Engineer: The target is a BolA-like protein, with this sequence: MTAFPKFLLCAFVMVTSNDLSKKLEEAFNATYVQVEDNSDGCGNKFSVIVVSAAFEGQGLLQRQRAVNEVLRDEMATIHALQMKTWTPAQFEQKKSQGSAEN

The starting nanobody is: EVQLVESGGGLVQPGGSLRLSCAASGFTLRHYIMSWVRQAPGKGLEWIGRILARGTLRYNPSLESLVTISRDNSKNTLYLQMNSLRAEDTATYYCARTAIIVSPSGISYKMDVWGQGTTVTVSS

Predicted structure:
């Protein structure tokens, strides 16, 4: 078997942003999920925003640990995961700040 | 106080259709996983299906062709549409709220609020 180009090997990565988004939505009953693939197409670097009422009353560390547990299998191939874990109230506050026009 | 109130039950003929309602108060319906569950006389609980905050649905495979779950967030109300009803669909129908419990060991799910139920009788 001739060697595959390295670009084709990256195309067989099992984890996509859509996979992460669906899993996070279902696990946390999220009202909003955004997943950004920050990799060069290899699916190993992501930024996520997860908004869920399940985070109410939870400290940042506990929220992050829960996300890591939900994504345990995916973490085997992810090199970097940046995450924002907000309650719906926190998300609405962020939207008001970010959507204000000058 | 948190409440769920089912309505819309009653007597229906075989082959008929019925829509059940579940009015929620004291919480925002779409922030929770919401389920329908039924109990036929003398039987155990049977899960019908659930709806997530984003509207994603899951059904009991044995009932999927017979039921449709929907939600009106502006009325804070959950619905169950049932079609082609048969005698075996005679049951008390409940809506239930599922909370997600976040802990250092992960997450778990608990049906923490139930309605009193509404009775559907399918009979000639």
């Amino acid at each position: 078997m001739t060697a595959f180009p390295k670009f084709l090997l990256c195309a067989f990565v099992m984890v996509t942003s859509n996979d992460l988004s669906k899993k996070l939505e279902e696990a946390f009953n999220a009202t909003y999920v955004q997943v950004e693939d920050n990799s060069d197409g290899c699916g190993n670097k992501f930024s996520v925003i997860v908004v869920s009422a399940a985070f109410e009353g939870q400290g940042l560390l506990q929220r992050q640990r829960a996300v890591n547990e939900v994504l345990r299998d995916e973490m085997a191939t992810i090199h970097a995961l940046q995450m924002k874990t907000w309650t719906p109230a926190q998300f609405e506050q962020k939207k008001s700040q970010g959507s204000a026009e000058n | 106080e948190v409440q769920l109130v089912e309505s819309g039950g009653g007597l229906v003929q075989p082959g008929g259709s019925l829509r059940l309602s579940c009015a929620a108060s004291g919480f925002t319906l779409r922030h929770y996983i919401m389920s329908w569950v039924r109990q036929a006389p003398g039987k155990g609980l049977e899960w019908i299906g659930r709806i997530l905050a984003r509207g994603t649905l899951r059904y009991n495979p044995s009932l999927e062709s017979l039921v449709t779950i929907s939600r009106d967030n502006s009325k804070n109300t959950l619905y169950l549409q049932m079609n082609s009803l048969r005698a075996e669909d005679t049951a008390t129908y409940y809506c239930a709220r599922t909370a997600i419990i976040v802990s250092p060991s992960g997450i778990s799910y608990k049906m923490d609020v139930w309605g009193q139920g509404t009775t559907v009788t399918v009979s000639s």

Analyst: All structures and outcomes here are computed predictions, with no binding measurements behind them.

Engineer: Numbering sequentially along each chain, the binder's Ile33 in CDR1 rests against the target's Asn29. Does the I33T variant retain, exceed or fall short of the starting design's binding?

Analyst: It is predicted to fall short, so the start remains the parent, the design each replacement is made on. The variant has no reliable pose, which leaves the cause uncertain, though threonine offers less nonpolar surface.

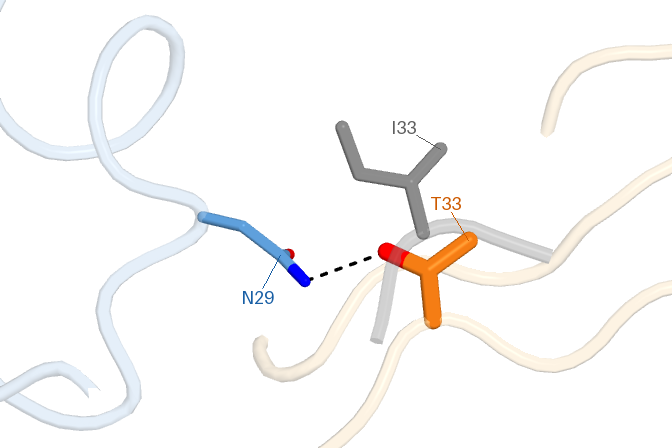
I33T beside the target's Asn29, with the old side chain gray, the new one orange and the target's residues blue. The close-ups each come from a single predicted structure, whose polar contacts are dashed; some don't hold up in repeat predictions, and the text doesn't count them.

Engineer: Leu52 in CDR2 lies against the target's Glu26 and Asn29. Say we put L52H into the binder. Gain, loss or no real change?

Analyst: No real change in predicted binding, and the parent stays. Histidine cannot be placed with confidence, so whether it keeps leucine's contacts is unclear.

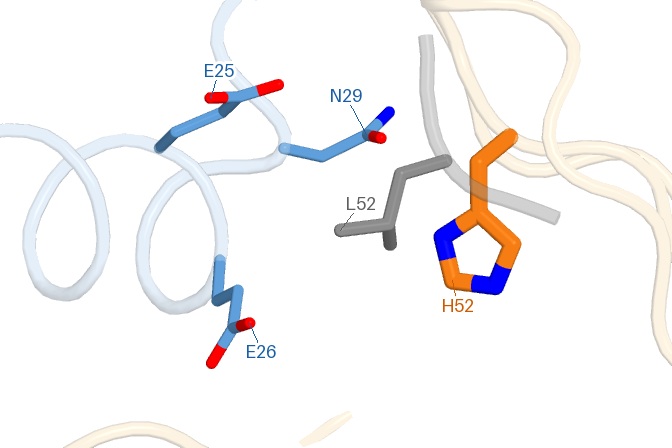
L52H with the target's Glu25, Glu26 and Asn29.

Engineer: Gly106 in CDR3 only grazes the target's Glu69. Is G106T a good idea or a bad one for binding?

Analyst: A bad one; predicted binding drops, and glycine stays. There is no dependable structure to explain it. The loop may need glycine's flexibility or lack room for a branched side chain.

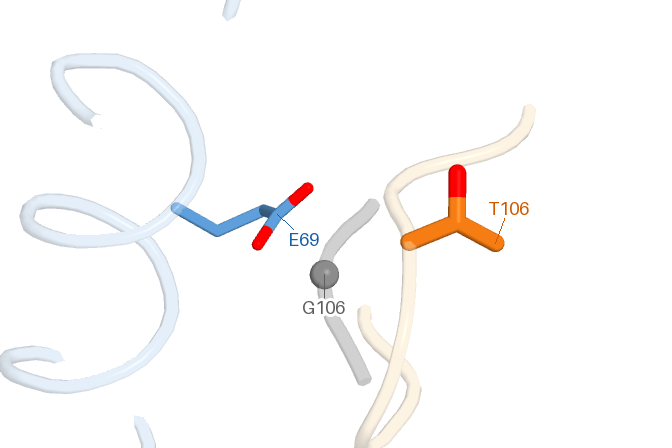
G106T near the target's Glu69.

Engineer: Back to the binder's Leu52, against the target's Glu26 and Asn29. What's the binding outcome of L52R?

Analyst: A large predicted improvement, and this becomes the parent. Arg52 keeps both contacts, forms a salt bridge with the target's Glu25 and hydrogen-bonds to the backbone of Glu25 and Glu26. A long, positive side chain probably suits this acidic stretch of helix.

Nearby, the binder's His31 shifts from the target's Ala53 to Thr31, while the binder's Tyr32 picks up that alanine and loses a backbone hydrogen bond to the target's Asn29. The binder's Arg58 gives up its salt bridge with the target's Glu26.

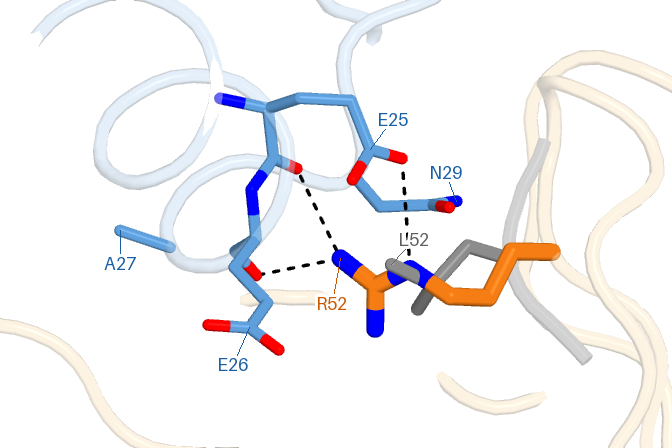
L52R with the target's Glu25, Glu26, Ala27 and Asn29.

Engineer: His31 in CDR1 now hydrogen-bonds to the target's Thr31 and sits against both it and Pro88. Is H31S worth pursuing?

Analyst: No, it is predicted to bind worse, so histidine stays. Serine only brushes the target's Asn29, Thr31, Ala53 and Pro88. It seems too short to supply either the ring's packing or its hydrogen bond.

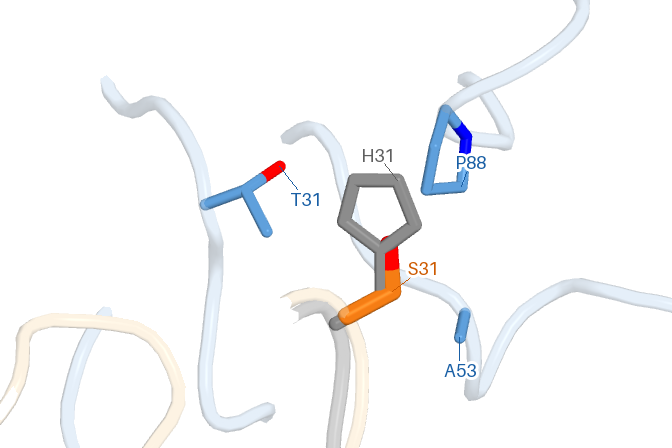
H31S with the target's Thr31, Ala53 and Pro88.

Engineer: Tyr32 in CDR1 leans on the target's Ala53 and hydrogen-bonds to its Glu56. Does Y32I reduce the binder's hold?

Analyst: Yes, the predicted hold is greatly reduced, and tyrosine stays. No trustworthy pose emerges, but isoleucine, which branches close to the backbone, may fit poorly where a flat ring lay.

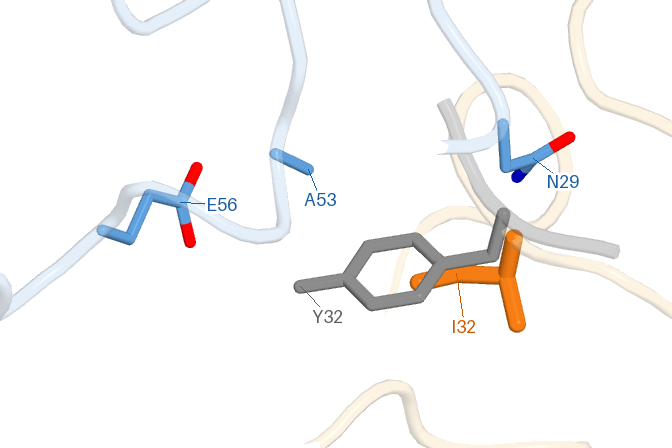
Y32I with the target's Asn29, Ala53 and Glu56.

Engineer: The binder's Ile33 still touches the target's Asn29. Does I33Y match, exceed or fall short of the parent's binding?

Analyst: It falls far short in the prediction and is dropped. The bound arrangement is uncertain, so it is only an inference that tyrosine is too bulky here.

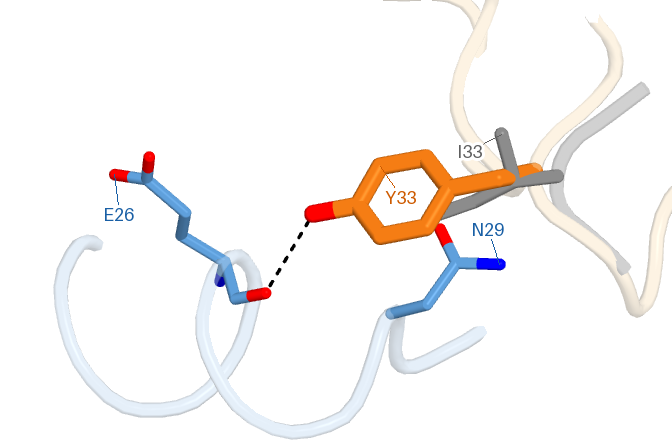
I33Y with the target's Glu26 and Asn29.

Engineer: Val102 in CDR3 contacts the target's Ala54 and Gln58. Suppose we make V102I. Gain, loss or no real change?

Analyst: A predicted gain, and the new parent carries it along with L52R. Ile102 keeps both contacts and also reaches the target's Phe55 and Ala66. The extra carbon probably fills out a largely hydrophobic patch.

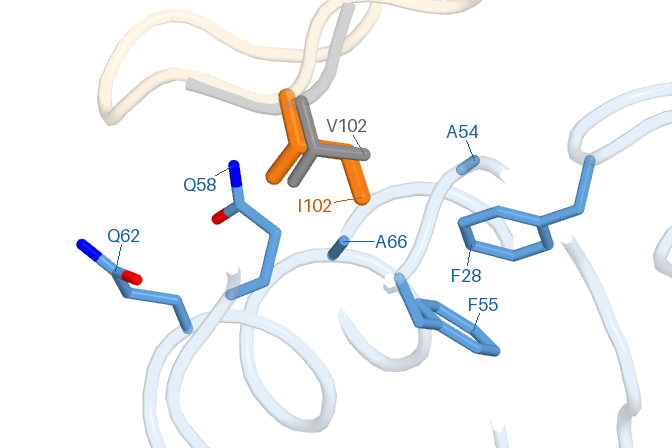
V102I with the target's Phe28, Ala54, Phe55, Gln58, Gln62 and Ala66.

Engineer: How about Y32T, replacing the tyrosine that meets the target's Ala53 and bonds to its Glu56? Good idea or bad?

Analyst: Bad; modelled binding drops sharply, and the parent stands. This pose is unreliable too. Threonine shares isoleucine's branching and lack of a ring, and having a hydroxyl apparently does not compensate.

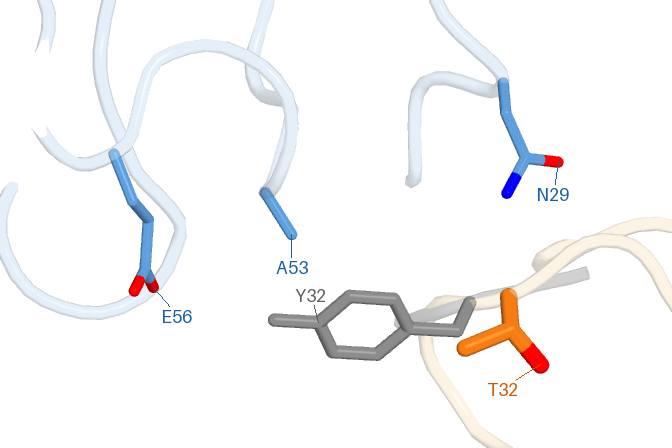
Y32T with the target's Asn29, Ala53 and Glu56.

Engineer: Ile107 in CDR3 sits against the target's Phe28. What does I107V do to binding?

Analyst: No meaningful shift is predicted, so the parent keeps isoleucine. Valine still meets the target's Phe28, which suggests that a slightly smaller hydrophobic side chain is enough.

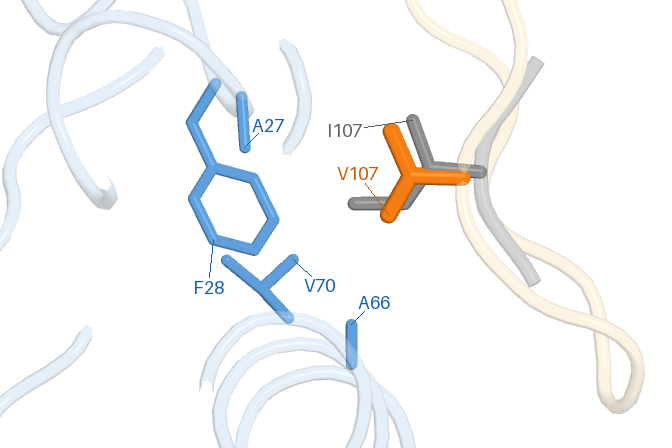
I107V with the target's Ala27, Phe28, Ala66 and Val70.

Engineer: I33A shortens the binder's side chain that rests on the target's Asn29. Is that replacement worth pursuing?

Analyst: No, it is expected to bind worse. Ala33 hardly reaches that asparagine, and the binder's Tyr109 loses a hydrogen bond to the backbone of the target's Glu26. Isoleucine's packing may help seat the neighbouring loop as well.

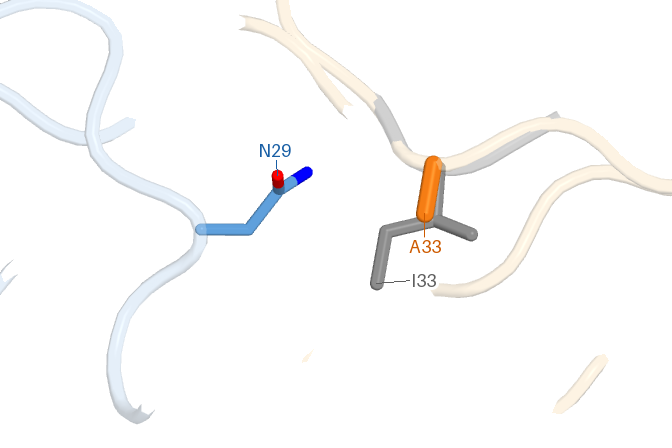
I33A beside the target's Asn29.

Engineer: On the present parent, with the binder's Ile33 against the target's Asn29, does I33T loosen the hold?

Analyst: Yes, the computed hold is weaker, as it is on the starting design, and isoleucine stays. Here Thr33 hydrogen-bonds to the target's Asn29, while the binder's Tyr109 loses its bond to the target's Glu26 backbone. The new polar contact apparently does not repay what is lost.

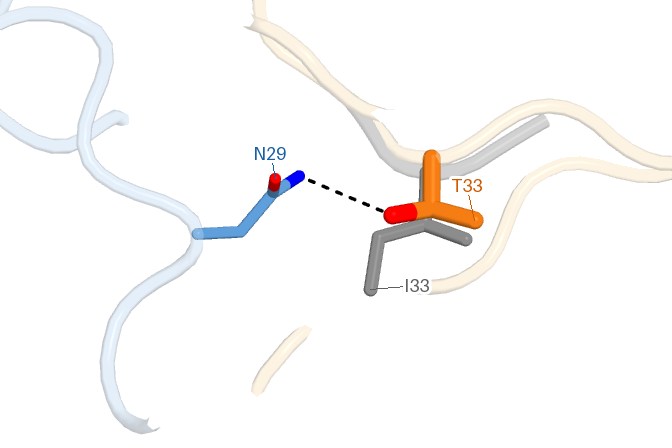
I33T beside the target's Asn29.

Engineer: The binder's Arg52 forms a salt bridge with the target's Glu25, bonds to the backbone of Glu25 and Glu26, and touches Glu26 and Asn29. Does R52N retain, exceed or fall short of the parent's binding?

Analyst: It is predicted to fall far short, so arginine stays. Asn52 only skims the target's Asn29. The binder's Arg54 takes up a salt bridge with the target's Glu25 but leaves its Ala30 and Thr31, and the binder's Tyr32 comes off the target's Ala53. Asparagine probably lacks both the reach and the charge.

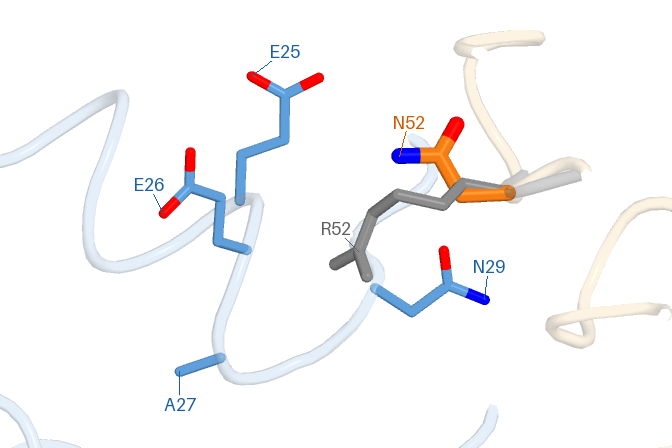
R52N with the target's Glu25, Glu26, Ala27 and Asn29.

Engineer: Say we introduce I107N, where the binder's isoleucine meets the target's Phe28. Gain, loss or no real change?

Analyst: A predicted loss, so it is not kept. Asn107 trades that contact for a hydrogen bond to the backbone of the target's Ala27. The binder's Ile102 now touches the target's Phe28, but the binder's Tyr109 loses its bond to the target's Glu26 backbone. Nonpolar packing seems to serve position 107 better.

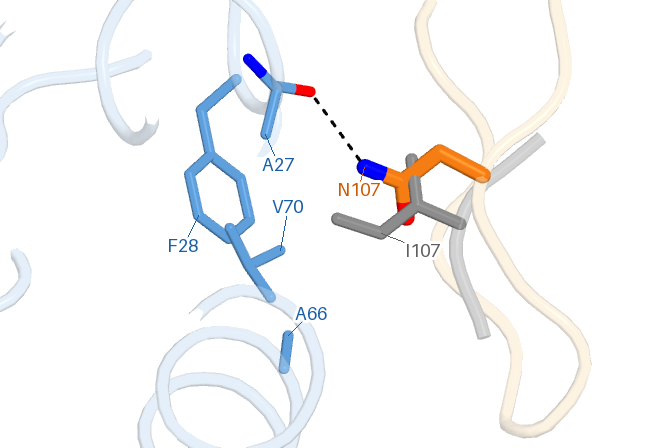
I107N with the target's Ala27, Phe28, Ala66 and Val70.

Engineer: R52H replaces the arginine that engages the target's Glu25, Glu26 and Asn29. Good idea or bad?

Analyst: Bad; predicted binding drops, and the parent is unchanged. His52 makes only glancing contact with the target's Asn29. The binder's Tyr32 loses the target's Ala53 and Glu56, and the binder's Tyr109 loses its bond to the target's Glu26. Shorter and mostly neutral, histidine probably cannot anchor the loop as arginine does.

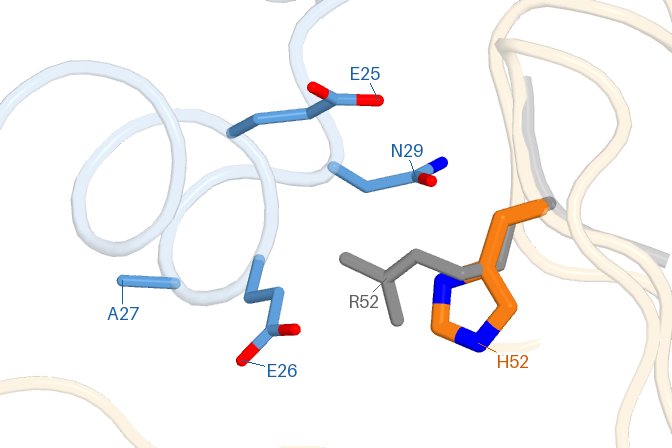
R52H with the target's Glu25, Glu26, Ala27 and Asn29.

Engineer: The parent's Tyr32 lies on the target's Ala53 and bonds to its Glu56. What's the outcome of a trial with Y32W?

Analyst: No meaningful shift in modelled binding, and tyrosine is retained. Trp32 keeps the alanine contact without the hydrogen bond, suggesting that the aromatic surface matters more than the hydroxyl.

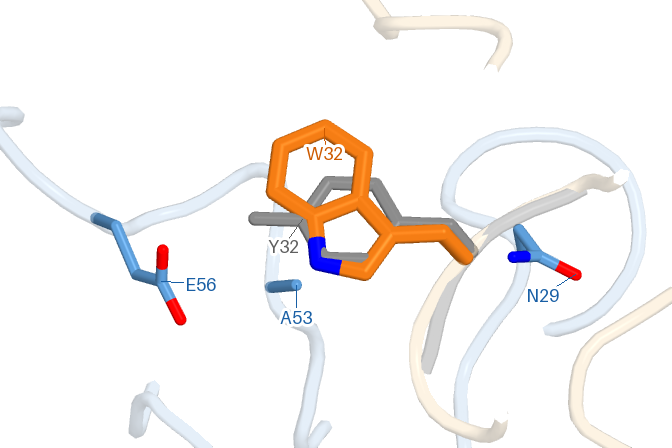
Y32W with the target's Asn29, Ala53 and Glu56.

Engineer: Tyr109 in CDR3 hydrogen-bonds to the backbone of the target's Glu26 and Ala27. Is Y109R worth pursuing?

Analyst: Yes, it is predicted to bind better and becomes the parent. Arg109 keeps only the bond to Glu26, and the binder's Arg52 stops touching the target's Asn29. However, the binder's Ile102 gains contact with the target's Phe28 and a backbone hydrogen bond to its Gln58, while the binder's Ile107 reaches the target's Ala66. The benefit may come from CDR3 settling more closely, or from positive charge near an acidic surface, although Arg109 shows no salt bridge.

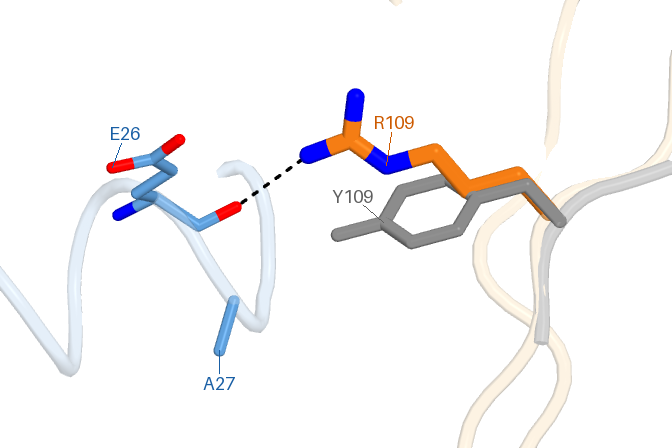
Y109R with the target's Glu26 and Ala27.

Engineer: In this parent, Tyr32 still meets the target's Ala53 and Glu56. Does Y32A reduce the hold?

Analyst: Yes, the predicted hold is reduced, and tyrosine stays. Ala32 scarcely contacts the target, just brushing its Asn29. The binder's His31 gains a hydrogen bond to the target's Thr31, but the binder's Ala53 leaves that threonine and the binder's Ile100 leaves the target's Phe28. Losing the ring is the likely cost. The steeper drops with isoleucine and threonine hint that branching adds a penalty, though those trials have different parents.

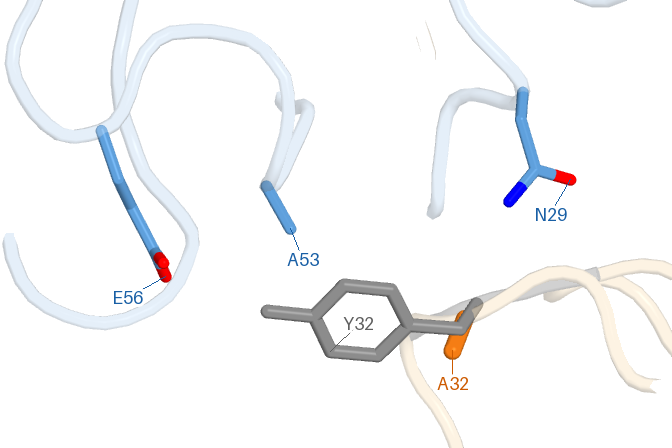
Y32A with the target's Asn29, Ala53 and Glu56.

Engineer: Which design comes out best overall?

Analyst: The one carrying L52R, V102I and Y109R. It is predicted to bind far better than the start, with moderate confidence in the modelled interface. Its sequence is: EVQLVESGGGLVQPGGSLRLSCAASGFTLRHYIMSWVRQAPGKGLEWIGRIRARGTLRYNPSLESLVTISRDNSKNTLYLQMNSLRAEDTATYYCARTAIIISPSGISRKMDVWGQGTTVTVSS

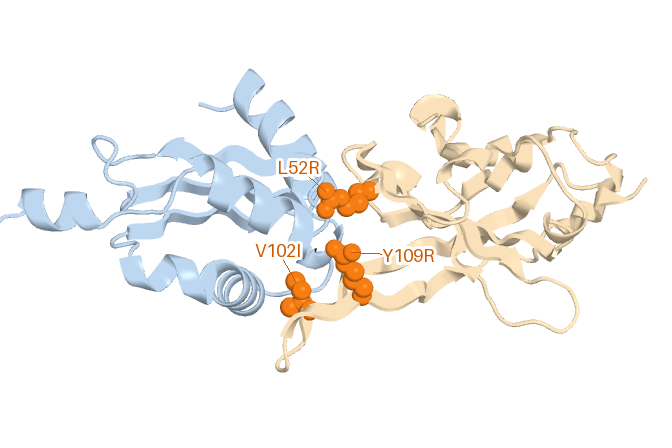
The whole final complex, with the target pale blue, the binder pale orange and the side chains that differ from the start as orange spheres.

Engineer: So what does this target want from a binder?

Analyst: The predictions favor arginine facing the target's acidic Glu25 and Glu26, above all at binder position 52 and also at 109. For the target's patch around Phe28, Ala54, Phe55 and Ala66, they favor hydrophobic side chains in CDR3: isoleucine at 102, and isoleucine or valine at 107. In CDR1 they favor histidine over serine at 31, tyrosine or tryptophan at 32, and isoleucine at 33 against the target's Asn29. The binder's Ala53, Arg54 and Ile100 also form part of the modelled interface, but no trial varies them.

The replacements to avoid, on these predictions, are shorter, neutral side chains at 52, nonaromatic ones at 32, smaller or much bulkier ones at 33, and threonine for the glycine at 106. At both 33 and 107, trading nonpolar packing for a new hydrogen bond lowers predicted binding.